The starting design is a helical minibinder of 81 residues, modelled against an HTH LytTR-type domain-containing protein from Lactobacillales.

Target sequence: MKVNFEQDDELSNDEVIINLRANSLSGDVLKLLQQLENWNEQLDMIPITTEDRTVMVQTSEILAIEVYGSELTIHTITKDYVSKGQLKTILERLNNNDFIQVAKSTVININQLDSLEAAFSGNMTAIMTNQLKISVSRKYLPELRRQLRM

Starting binder sequence: DISAKLNNGGLSYDEVIEEALEIIEELLEKGNLEKAEPYLVKAYVFFRKNRKKFGKNAKKYEKKLERLNRRFERLEEEQKQ

The binder's third helix lies across a hydrophobic patch formed by the target's Leu113, Leu116, Met124, Leu144 and Leu148, while its fourth helix faces the target's Arg145 and Arg149. All structures and outcomes here are computed, and none comes from an experiment. Each candidate edits one binder residue and is compared with the parent sequence, the best design so far.

The binder's Glu37, in the third helix, rests against the target's Pro142 and forms a salt bridge with Arg145. What does Glu37Ser do?

Prediction: Affinity falls sharply, and the model finds no convincing placement for the binder. Serine is short and uncharged, so losing the salt bridge is a likely cause.

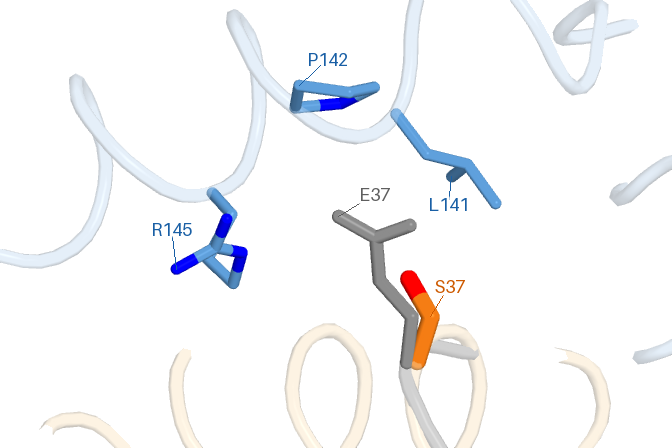
Glu37Ser is overlaid on the parent's pose near target Pro142 and Arg145, with the old side chain gray, the new one orange and target residues blue. Each close-up shows one of several predicted models, with close polar atoms joined by dashes; the discussion ignores those that don't recur across predictions.

Would Glu37Pro, replacing that same salt-bridging glutamate with a ring, behave differently?

Prediction: Predicted affinity again falls steeply, with no reliable pose. Proline also lacks the charge and may additionally distort the helix.

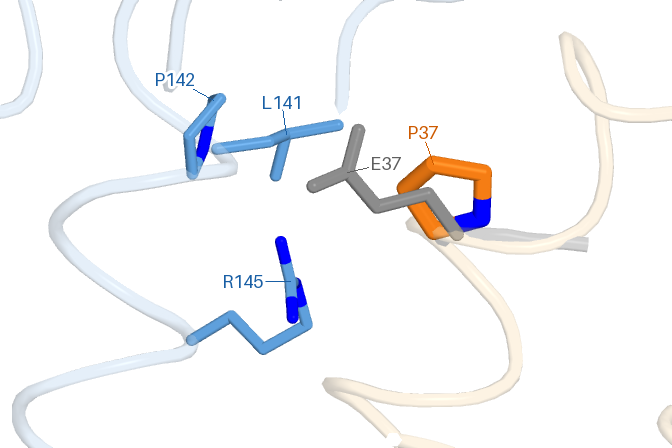
Glu37Pro is overlaid on the parent's pose beside target Leu141, Pro142 and Arg145.

The binder's Lys42, in the same helix, lies against the target's Leu116 and Met124. What follows from Lys42Met?

Prediction: A large rise in predicted affinity puts this edit into the parent sequence. The binder shifts, Met42 meets the target's Leu113, Ser115 and Leu116, and the binder's N-terminal residues gain contacts along Asp114 to Glu117. Methionine probably suits this greasy surface because it offers similar reach without a charge to bury.

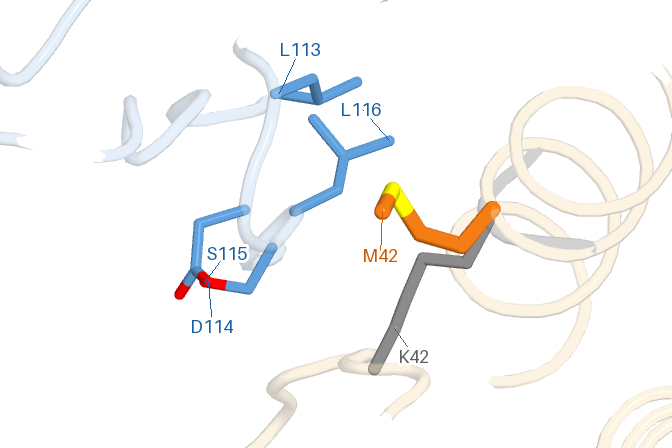
Lys42Met appears with target Leu113, Asp114, Ser115 and Leu116, the old binder overlaid on the new pose.

In the fourth helix, the binder's Phe72 leans on the target's Arg145. How does Phe72Leu compare?

Prediction: Predicted affinity holds about level, and the parent keeps phenylalanine. Leucine touches the same arginine, suggesting that an aromatic ring is not required.

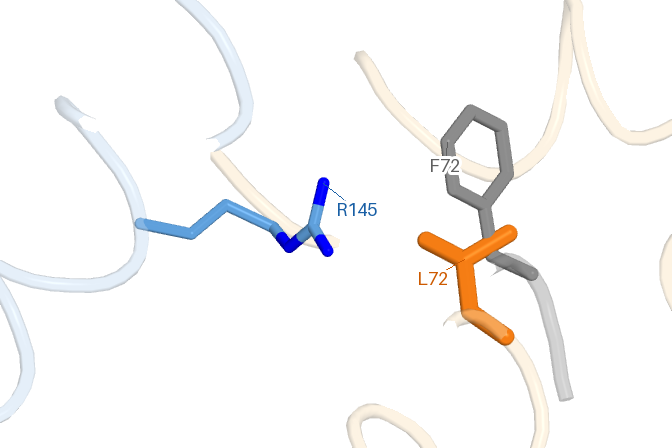
Phe72Leu is shown beside target Arg145.

The binder's Arg48, on the third helix, currently forms a salt bridge with the target's Asp98, hydrogen-bonds to the backbone of Asn97 and Gln147, and touches Ile110. Can Arg48His take its place?

Prediction: Predicted affinity falls a long way. His48 keeps only a hydrogen bond to Asp98, and the binder's new N-terminal contacts disappear. Shorter and mostly neutral, histidine apparently cannot span the same polar groups.

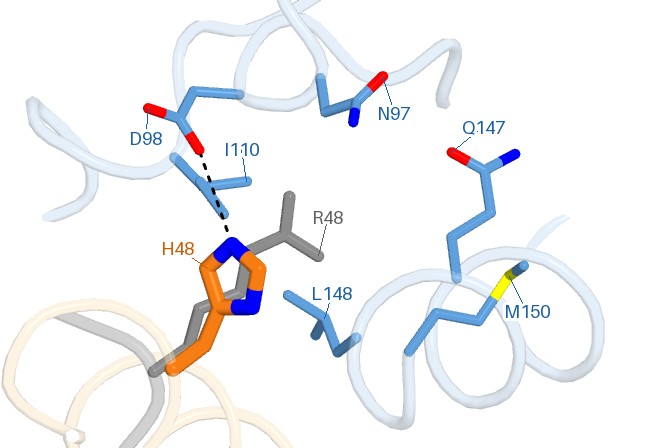
Arg48His is shown among target Asn97, Asp98, Ile110 and Gln147.

The binder's Glu66, in the fourth helix, lies against the target's Arg149 and pairs with its charge. What happens with Glu66Ser?

Prediction: There is a clear fall in predicted affinity. Ser66 makes no lasting contact with the target, so the salt bridge seems to have been contributing.

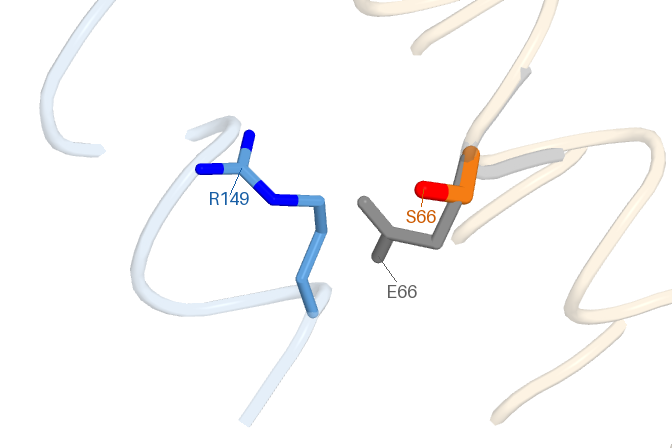
Glu66Ser is shown facing target Arg149.

The binder's Val41 sits in the middle of the contact face, against the target's Leu116 and Arg145. How does the bulkier Val41Phe fare?

Prediction: Predicted affinity falls heavily, although Phe41 also reaches the target's Met124, Leu141, Leu144 and Leu148. The pose moves and the binder's N-terminal contacts are lost. The ring may be too large to fit without displacing the helix.

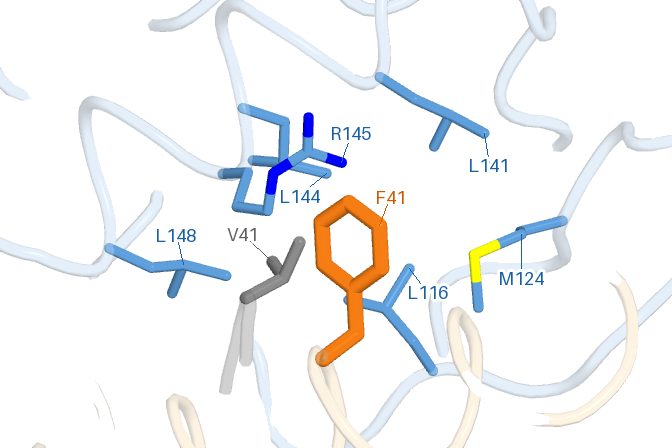
Val41Phe is shown with target Leu116, Met124, Leu141, Leu144, Arg145 and Leu148.

In the present pose, the binder's Glu37 touches the target's Met124 and Leu141 while still pairing with Arg145. What about Glu37Tyr?

Prediction: This candidate's predicted affinity falls plainly. Tyr37 contacts all of those residues plus Leu116 and hydrogen-bonds to the Leu141 backbone, but the salt bridge and the binder's N-terminal contacts are gone. As with serine and proline, the missing negative charge is a plausible explanation.

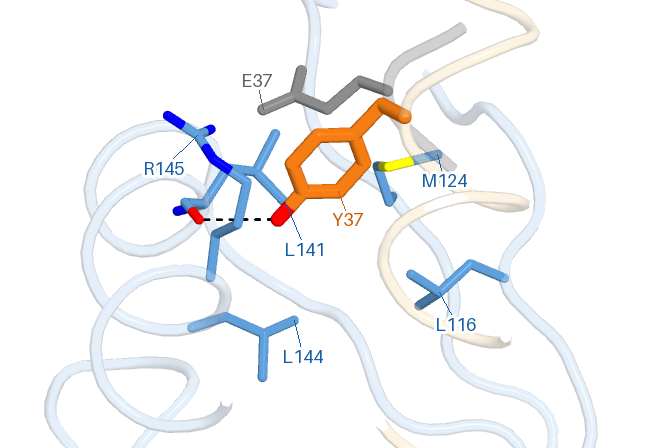
Glu37Tyr is shown with target Leu116, Met124, Leu141 and Arg145.

The binder's Glu76 forms another salt bridge to the target's Arg145, from the fourth helix. Where does Glu76Asn lead?

Prediction: It leads to a distinct fall in predicted affinity. Asn76 has no persistent partner on the target, probably because it lacks both glutamate's reach and its charge.

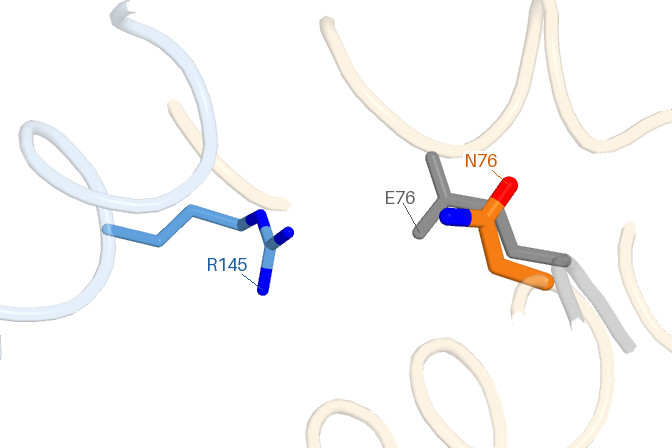
Glu76Asn is shown near target Arg145.

The binder's Pro38, early in the third helix, touches the target's Leu116 and Met124. What comes of Pro38Gln?

Prediction: Predicted affinity rises, and the edit joins Met42 in the parent sequence. Gln38 stays against Met124 and hydrogen-bonds to the backbone of the target's Gly122, which proline cannot do. The pose shifts, giving up the N-terminal contacts but restoring the starting design's salt bridge from binder Glu34 to target Arg138, so the gain may have several sources.

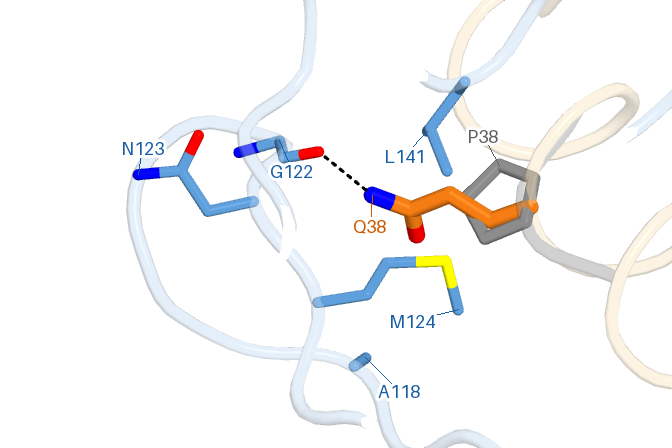
Pro38Gln appears with target Gly122, Asn123 and Met124, the old binder overlaid on the new pose.

The binder's Asn7, in the first helix, has no regular contact with the target. Does Asn7Lys matter?

Prediction: Predicted affinity is essentially unchanged, and the edit is not kept. Lys7 finds no stable partner either, though the binder's nearby Ser3 picks up contacts with the target's Leu116 and Glu117.

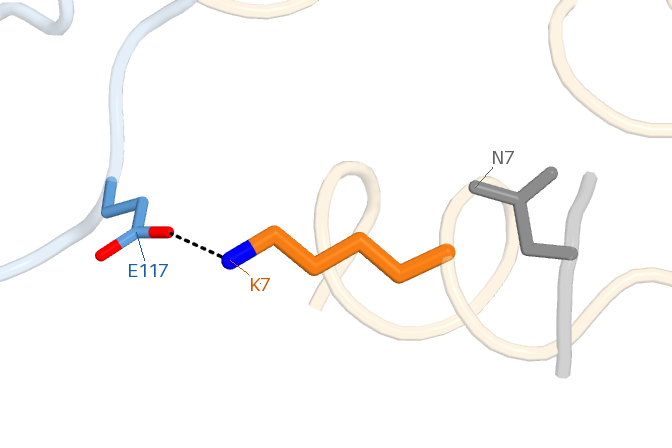
Asn7Lys appears with target Glu117, the old binder overlaid on the new pose.

The binder's Asn69, in the fourth helix, hydrogen-bonds to the target's Arg145 and rests on Arg149. What does the extra methylene of Asn69Gln bring?

Prediction: It brings a steep fall in predicted affinity. Gln69 touches both arginines but loses the hydrogen bond, and the binder's Glu66 loses its salt bridge to Arg149. The longer side chain probably misplaces the amide in a closely fitted polar network.

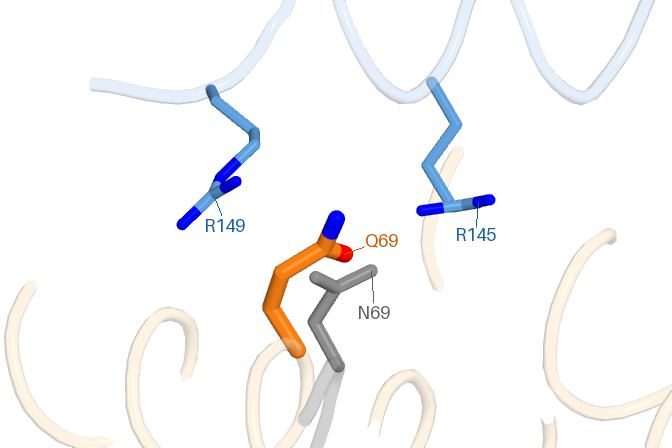
Asn69Gln is shown with target Arg145 and Arg149.

The binder's Met42 now lies on the target's Leu116 and Met124. How does the branched Met42Ile do?

Prediction: Little changes in predicted affinity, so methionine stays. Ile42 covers the same residues, suggesting that hydrophobic character matters more here than exact shape.

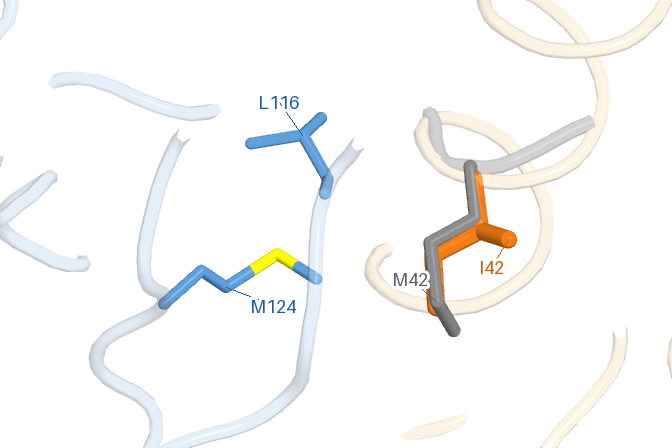
Met42Ile is shown against target Leu116 and Met124.

And what if Met42Arg brings a long, charged side chain to that contact with Leu116 and Met124?

Prediction: Predicted affinity falls sharply. Arg42 leaves the patch for a salt bridge with the target's Asp114, the binder shifts, and its Glu34 loses the target's Arg138. Together with the original lysine, this suggests that a positive charge fits poorly here even when it finds a partner.

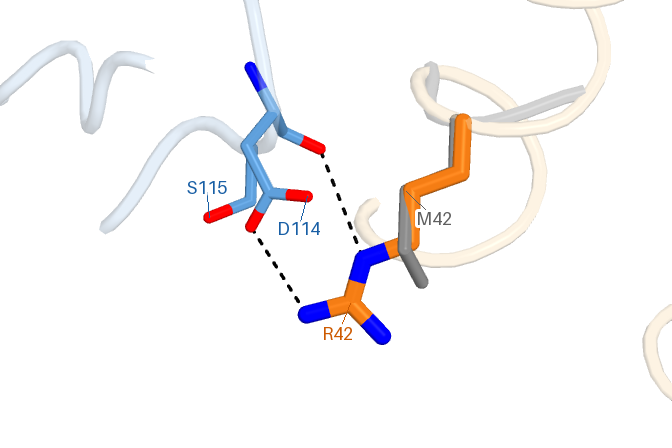
Met42Arg appears with target Asp114 and Ser115, the old binder overlaid on the new pose.

In the current parent, the binder's Arg48 hydrogen-bonds to the target's Asn111. What is the effect of Arg48Thr?

Prediction: A clear fall in predicted affinity follows. Thr48 makes no sustained target contact, and the salt bridge from binder Glu66 to target Arg149 also goes. Like histidine, threonine seems too short to do arginine's job.

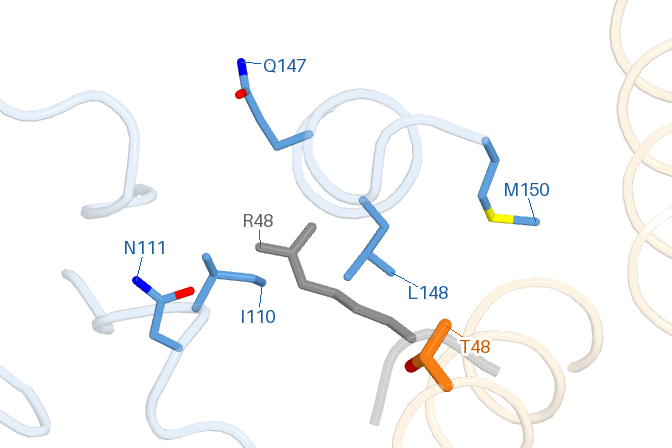
Arg48Thr is shown near target Ile110, Asn111 and Gln147.

The binder's Val41 now touches the target's Leu116, Leu144 and Arg145. How does Val41Leu turn out?

Prediction: Predicted affinity rises, and the edit is carried forward. Leu41 keeps Leu144 and Arg145 and trades Leu116 for Met124 and Leu141, while the binder's Glu37 gives up its contacts with Leu141 and Pro142. Leucine plausibly fills the hollow better than valine without the bulk of phenylalanine, though that was tried in an earlier parent.

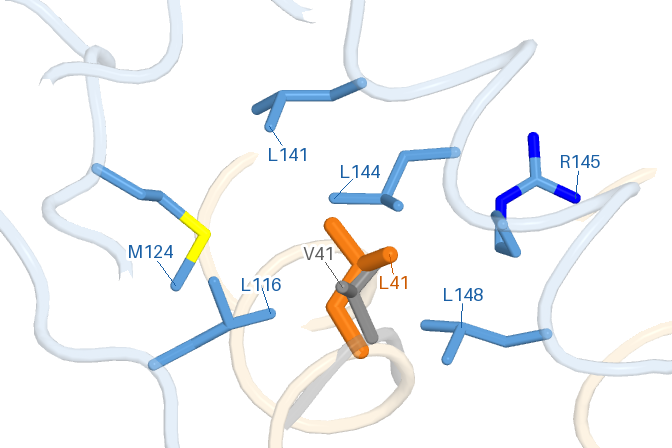
Val41Leu is shown among target Leu116, Met124, Leu141, Leu144 and Arg145.

The best design overall is Pro38Gln + Val41Leu + Lys42Met, with a confidently modelled interface and a predicted affinity far above that of the start.

Final binder sequence: DISAKLNNGGLSYDEVIEEALEIIEELLEKGNLEKAEQYLLMAYVFFRKNRKKFGKNAKKYEKKLERLNRRFERLEEEQKQ

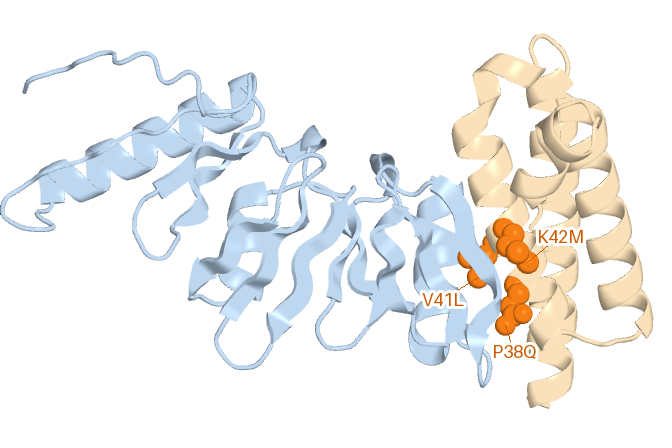
The final complex shows the target in pale blue and the binder in pale orange, with side chains that differ from the start as orange spheres.

Against this target, the predictions favor a helix that covers the hydrophobic patch with medium-sized nonpolar side chains: leucine at binder position 41 and methionine or isoleucine at 42. The binder's Tyr44 and Val45 complete that face, though neither was varied. At the patch's edge, glutamine is preferred to proline at 38, and a long arginine at 48 reaches polar target groups such as Asn111.

Around the target's Arg145 and Arg149, the predictions favor glutamates at binder positions 37, 66 and 76, although the Glu76 salt bridge is absent from the final model. Asparagine is preferred at 69, while phenylalanine and leucine serve about equally at 72. The unedited Glu34 and Glu73 add salt bridges to the target's Arg138 and Arg145, respectively.

The changes to avoid, by these predictions, are neutralizing the glutamates at 37, 66 or 76, lengthening Asn69, shortening Arg48, placing a positive charge at 42 and putting phenylalanine at 41. Touching more of the target does not by itself raise predicted affinity, as Phe41 and Tyr37 show.